# Fitting a helical minibinder to a PepSY domain

Greasy side chains and charged ones sit side by side at this site on a PepSY domain-containing protein from Pseudomonadota. A binder has to shield the former from water without stranding the latter away from a polar partner.

Target sequence: MKTLITLLTATALTATPALAQNKAAQKRAEQKAASEALARGEILPIVKVLEIATGIVPGDVLKVKLEREPFGFKYEVKILAKNGRVREVEIDARNGKLLKIEDD

Starting binder, 80 residues: DSMIREFILWILRQLRRIFKKAARMERRKERREDEGEEDDEEDRAEFRILMREFKGLMEIAYEFYLQMMPAEEDDAAEDD

The two are predicted to dock like this:
Amino acid sequence: MKTLITLLTATALTATPALAQNKAAQKRAEQKAASEALARGEILPIVKVLEIATGIVPGDVLKVKLEREPFGFKYEVKILAKNGRVREVEIDARNGKLLKIEDD
Amino acid sequence: DSMIREFILWILRQLRRIFKKAARMERRKERREDEGEEDDEEDRAEFRILMREFKGLMEIAYEFYLQMMPAEEDDAAEDD
């Protein structure tokens, strides 16, 4: 029992802090990259994307995410449509082009 | 500043919409209590959706805040 507890404790101590630091650093870097892209005018601000997305799928916005993609950045907007269904509108952050609409 | 104003107005419109929904739900609940009826599953589902809308609105405000942070901050604090 002591050997198993010691092994689990040592593994958790060494793995958890390093993994948590890597995730936090990556998230901060992604946020900084997105903020820099916005400042340079390379991506649309969230207000414009909300207008575009609700123009495509009228409804109440439930969530917005900006995600990194191989081509650049993508906004994902979840909208509660008037028919009660949640739709996800994916928009190219650079130009506001519709990439995809999915049912959630 | 125009972008910030537009976002604040958008937020206020969403808050007003959410509060109007909440007020309707409260009036409906009061009528059911006056008539001796209990809440049903549809009322509970509506409340969960309303809470999801409110939570989502707070998350959108946070995302807007992150976008407004300067890409590079001058950290030239002058101390001699």

All structures and outcomes here are computed, so experiments might tell a different story. Each candidate makes changes to the best binder so far, called the reference.

## 1. Positions 53, 66, 67 and 72

Problem: The binder's Glu53 lies against target Leu62, near the like charge of Asp60. Binder Leu66 touches target Gln31, while binder Gln67 meets target Leu38 and Ile46 and hydrogen-bonds to Tyr75 and the Ile46 backbone. Binder Glu72 has no steady partner. Do Glu53Ser, Leu66Phe, Gln67Lys and Glu72Asp strengthen binding?

Solution: Yes, predicted binding is far stronger, and this becomes the reference. Ser53 hydrogen-bonds to target Asp60, while the other new residues make no lasting contact. The pose shifts, bringing binder Trp10 onto target Val47 and binder Ile49 and Arg52 onto target Leu80, while binder Arg17 no longer rests against Asp60. Relief of charge repulsion is a plausible reason, though no change is isolated.

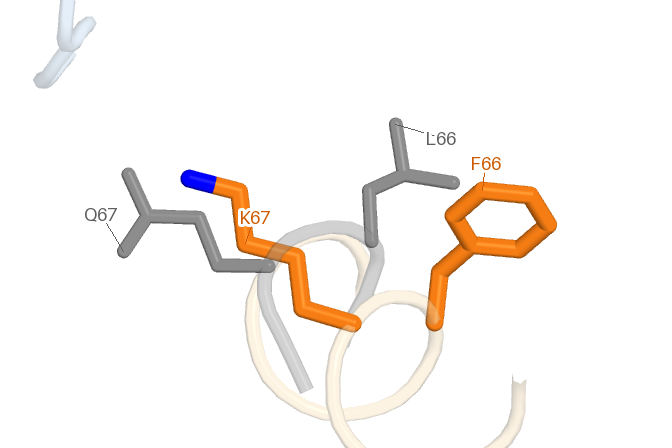
Gln67Lys and Leu66Phe, with the old binder overlaid on the new pose; old side chains are gray, new ones orange and target residues blue, though none is near enough to appear here. Throughout, dashed lines are the polar contacts of just the one model drawn; the text follows the consensus of the predictions, so the two can differ.

## 2. Position 52

Problem: Arg52, on the binder's second helix, rests on target Leu62 and Leu80. Would Arg52Leu make a stronger or a weaker candidate?

Solution: Weaker, the prediction suggests. Leu52 only grazes those leucines, probably because it lacks arginine's reach.

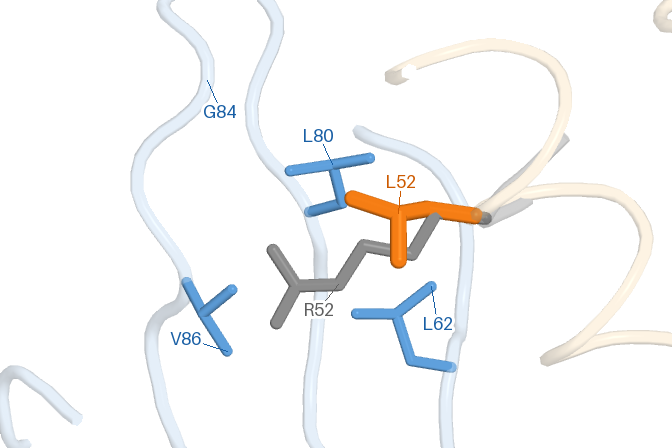
Arg52Leu beside target Leu62, Leu80, Gly84 and Val86.

## 3. Positions 56 and 57

Problem: Binder Gly56 skims target Val61 and Leu62, and binder Leu57 just reaches Val61. Are Gly56Phe and Leu57Arg bad news for binding?

Solution: Yes, very bad news in the model, which cannot place this binder reliably. There are no contacts to interpret, but a ring may not fit where glycine sat, or arginine may suit its greasy surroundings poorly.

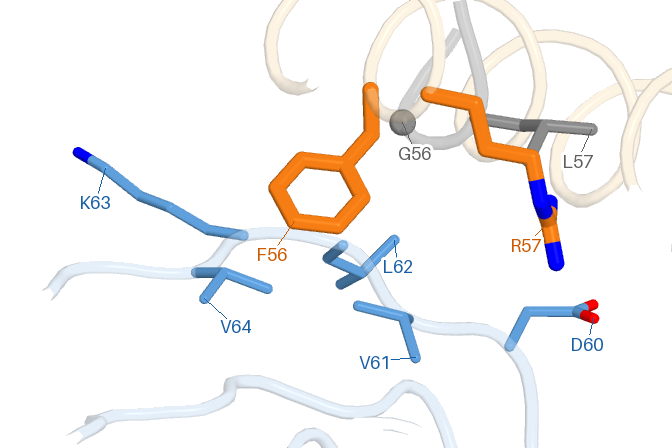
Gly56Phe and Leu57Arg with target Asp60 through Val64.

## 4. Position 52

Problem: The reference still lays Arg52 across target Leu62 and Leu80. Is the Arg52Glu version a better binder?

Solution: No, it is predicted to be poorer. Glu52 hardly reaches either leucine. The charge reversal may matter, but neutral leucine also lost ground, so shorter reach is the simpler inference.

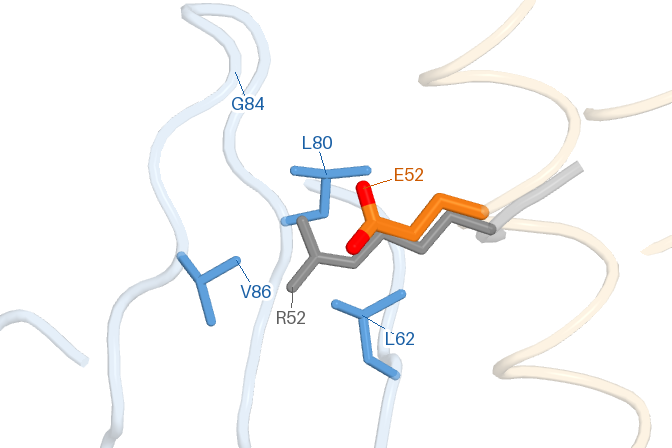
Arg52Glu beside target Leu62, Leu80, Gly84 and Val86.

## 5. Positions 3, 7, 52 and 79

Problem: Binder Met3 touches target Leu38 and Pro45, and binder Phe7 covers target Ile46 and Val47. Arg52 lies on the target's leucines, while binder Asp79 is unengaged. Do Met3Leu, Phe7Trp, Arg52Lys and Asp79Met strengthen binding?

Solution: No, modelled binding gets weaker. Leu3, Trp7 and Lys52 keep the old partners, Trp7 adds target Leu50, and Met79 stays free. The contacts do not explain the loss.

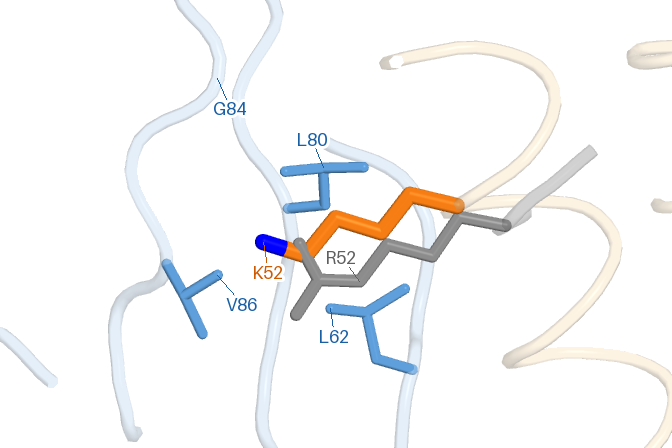
Arg52Lys beside target Leu62, Leu80, Gly84 and Val86.

## 6. Positions 52 and 78

Problem: Binder Arg52 meets target Leu62 and Leu80, whereas Glu78, in the binder's tail, has no regular partner. Would Arg52Leu with Glu78Leu be stronger or weaker?

Solution: Much weaker, by prediction. Leu52 only brushes target Leu62, and Leu78 finds nothing. The pose shifts, and binder Phe66 gains a backbone hydrogen bond with target Gln31. The drop exceeds that for Arg52Leu alone, so the tail change may contribute indirectly.

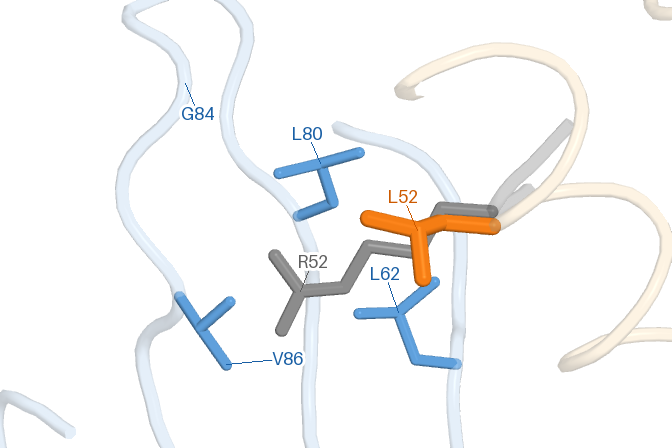
Arg52Leu with target Leu62, Leu80, Gly84 and Val86.

## 7. Position 80

Problem: The binder's terminal Asp80 makes no sustained contact with the target. Is Asp80Tyr bad news?

Solution: Neither good nor bad, as computed, so the reference stands. Tyr80 is equally unengaged, which probably explains the indifference.

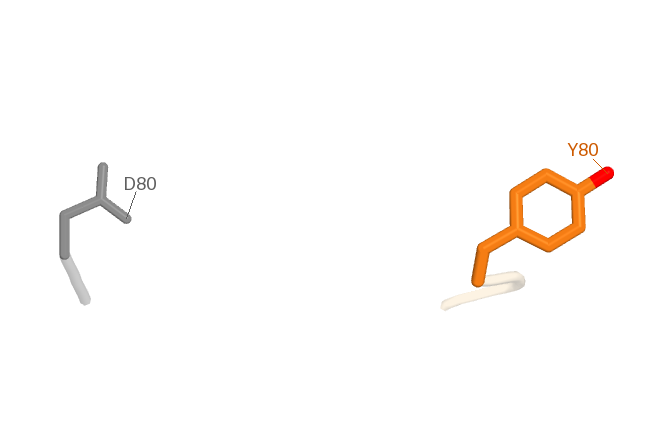
Asp80Tyr, with the old binder overlaid on the new pose and no target residue near enough to draw.

## 8. Position 7

Problem: Phe7, on the binder's first helix, sits against target Ile46 and Val47. Is the Phe7Tyr version better than the reference?

Solution: Yes, it is the better predicted binder and becomes the reference. Tyr7 keeps those partners and adds target Leu50, while a shift in pose takes binder Arg52 off target Leu62. Tryptophan also reached Leu50 in a weaker candidate with other changes, so the benefit may lie in how tyrosine seats the helix.

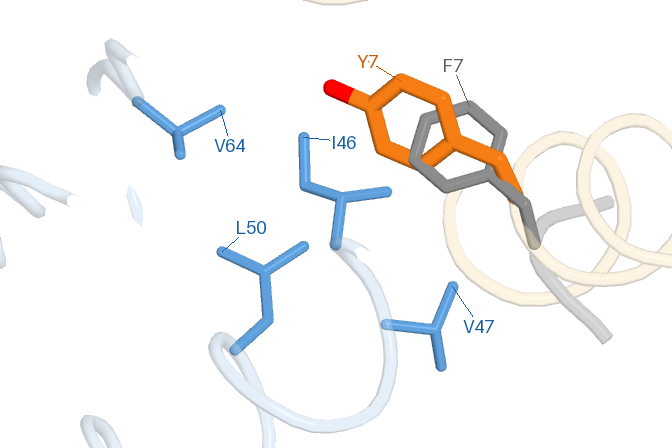
Phe7Tyr among target Ile46, Val47, Leu50 and Val64.

## 9. Position 20

Problem: Binder Lys20, on the first helix, has no steady target partner. Does Lys20Arg strengthen binding?

Solution: No, predicted binding stays about the same, and the change is dropped. Arg20 keeps the charge and remains unpaired. Elsewhere, binder Met51 meets target Thr11 and binder Lys67 meets target Gln31, without evident benefit.

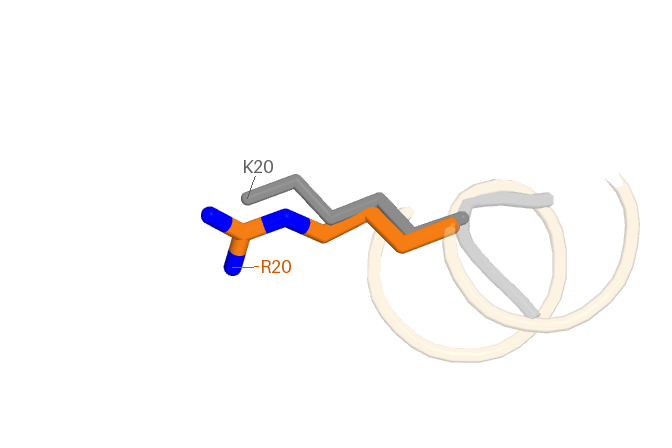
Lys20Arg, with the old binder overlaid on the new pose and no target residue within drawing range.

## 10. Positions 49 and 52

Problem: Binder Ile49 touches target Leu80 and Gly84, and binder Arg52 also leans on Leu80. Would Ile49Met with Arg52Phe be stronger or weaker?

Solution: Neither; it seems equivalent in the model, and the reference stays. Met49 adds target Lys82, while Phe52 spans target Leu62, Leu80 and Val86. A large ring may substitute for arginine's long chain, although the changes could also offset each other.

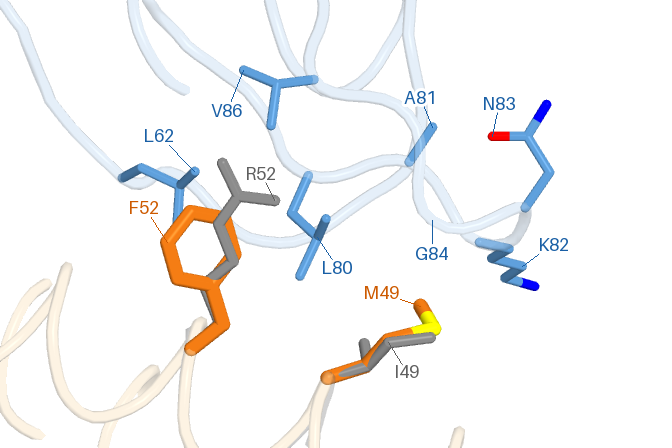
Ile49Met and Arg52Phe near target Leu62, Leu80, Lys82, Gly84 and Val86.

## 11. Positions 6 and 53

Problem: Binder Glu6 grazes target Val47, and binder Ser53 nestles against target Asp60, sharing a hydrogen bond. Are Glu6Ala and Ser53Tyr bad news?

Solution: Yes, predicted binding is far worse, and no dependable pose emerges. Tyrosine may be too bulky for serine's place beside Asp60, though Glu6Ala cannot be cleared.

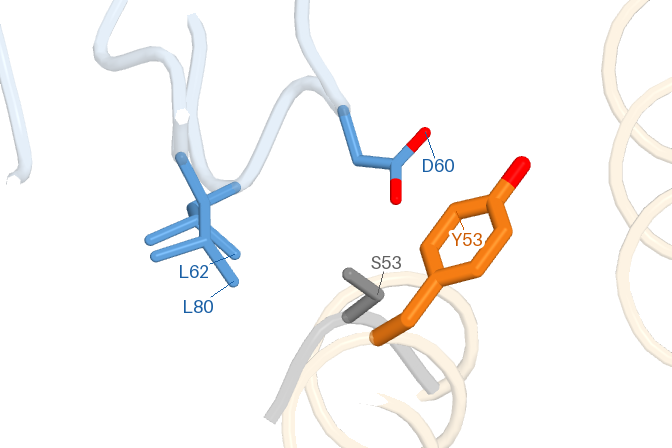
Ser53Tyr overlaid on the earlier design's pose, with target Asp60, Leu62 and Leu80.

## 12. Position 60

Problem: The binder's Ile60 lies along a target strand, touching Val61, Leu62 and Lys63. Does Ile60Val make a better binder?

Solution: No, it is expected to be poorer. Val60 keeps only target Lys63, although binder Arg52 regains target Leu62. Valine is a carbon shorter and likely leaves the strand less well covered.

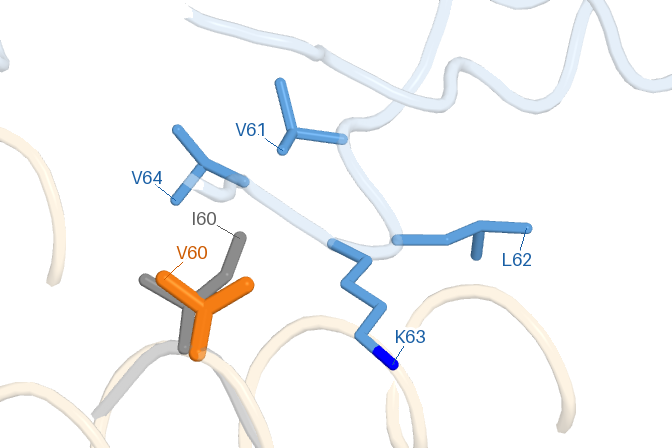
Ile60Val with target Val61 through Val64, the old binder overlaid on the new pose.

## 13. Positions 57, 60, 63 and 79

Problem: Binder Ile60 covers target Val61 through Lys63. Binder Leu57 and Glu63 skim target Val61 and Val64 respectively, and binder Asp79 is free. Do Leu57Phe, Ile60Leu, Glu63Gln and Asp79Ile strengthen binding?

Solution: No, computed binding gets much weaker. Phe57 meets target Asp60 and Val61, Leu60 adds target Val64, and Gln63 hydrogen-bonds to that valine's backbone. Ile79 stays free, and binder Glu26 reaches target Thr3. However, binder Lys21 loses its salt bridge to target Asp60, which may outweigh these gains.

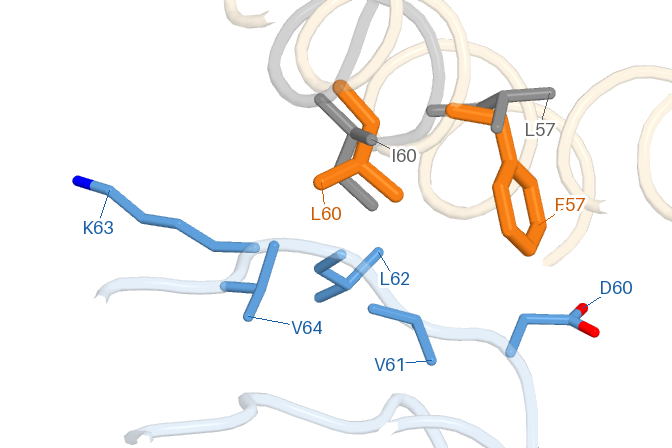
Ile60Leu and Leu57Phe with target Asp60 through Val64, the old binder overlaid on the new pose.

## 14. Positions 21 and 63

Problem: Binder Lys21 pairs with target Asp60, while binder Glu63 lightly touches target Val64. Would Lys21Asn with Glu63Leu be stronger or weaker?

Solution: Far weaker, the model suggests. Asn21 loses the salt bridge, and Leu63 still only brushes Val64. As the pose shifts, binder Tyr7 leaves target Leu50 and binder Ile60 leaves target Lys63. The bridge again looks important, but both candidates that lose it also alter position 63.

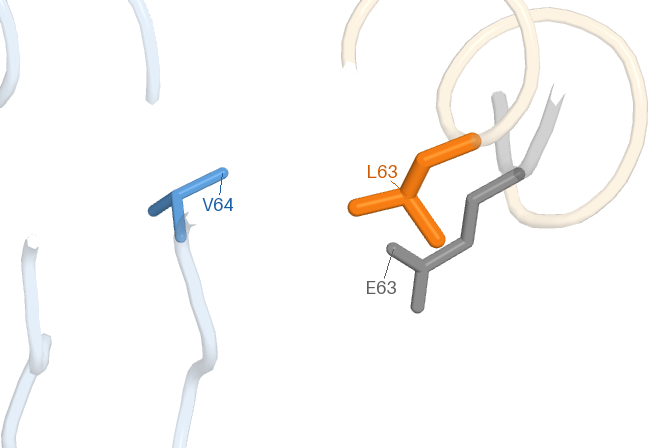
Glu63Leu beside target Val64.

## 15. Position 13

Problem: Binder Arg13 makes only glancing contact with target Glu51. Is Arg13Asn bad news?

Solution: No, the prediction is neither better nor worse, and Arg13 stays. The pose shifts and Asn13 has no lasting partner, suggesting that this loose charge pairing contributes little.

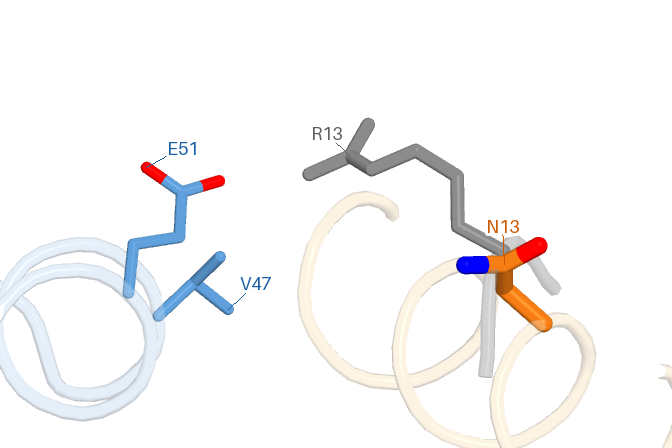
Arg13Asn near target Val47 and Glu51.

## 16. Positions 18 and 66

Problem: Neither Ile18 nor Phe66 of the binder steadily touches the target. Is the version with Ile18Leu and Phe66Lys a better binder?

Solution: Yes, it is predicted to be better and becomes the reference. The pose shifts, Leu18 just reaches target Asp60, and Lys66 has no steady partner. These contacts do not explain the gain; replacing an unused greasy ring with a soluble side chain might help indirectly.

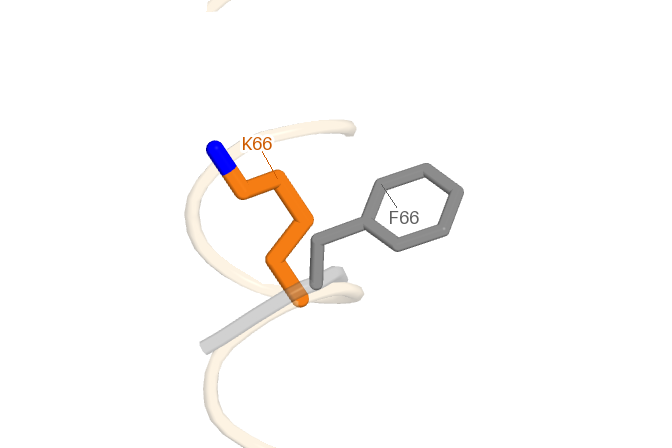
Phe66Lys, with no target residue close enough to show.

## What this target wants

Candidate 16 is the best overall, with far better predicted binding than the start and a confidently modelled interface. It carries Phe7Tyr, Ile18Leu, Glu53Ser, Leu66Lys, Gln67Lys and Glu72Asp.

Final binder: DSMIREYILWILRQLRRLFKKAARMERRKERREDEGEEDDEEDRAEFRILMRSFKGLMEIAYEFYKKMMPADEDDAAEDD

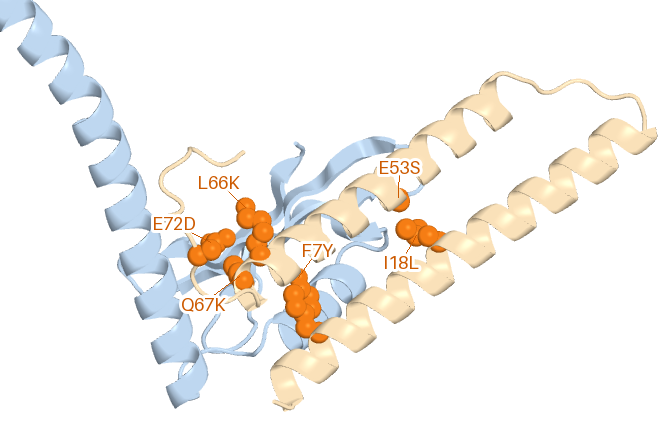
The final complex, with the target pale blue, the binder pale orange and side chains that differ from the start as orange spheres.

On the first helix, the predictions favor greasy and aromatic side chains. Binder Met3 covers target Leu38 and Pro45, binder Tyr7 covers target Ile46, Val47 and Leu50, and binder Trp10 links that patch to target Val61.

On the second helix, they favor sufficient reach. Binder Ile49 sits on target Leu80 and Gly84, and binder Arg52 touches that leucine while hydrogen-bonding to the glycine's backbone. Methionine and phenylalanine together are tolerated in their places. At binder position 60, isoleucine suits the target strand better than valine.

Around target Asp60, they favor a positive partner, binder Lys21, and a small hydrogen-bond donor, binder Ser53. The final model also has a salt bridge from binder Asp74 to target Arg28.

The predictions argue against leucine or glutamate at binder position 52. More tentatively, since those changes came in groups, they discourage bulk at 53 or 56, negative charge at 53, arginine at 57 and loss of the Lys21 bridge. Extra contacts alone do not ensure better predicted binding.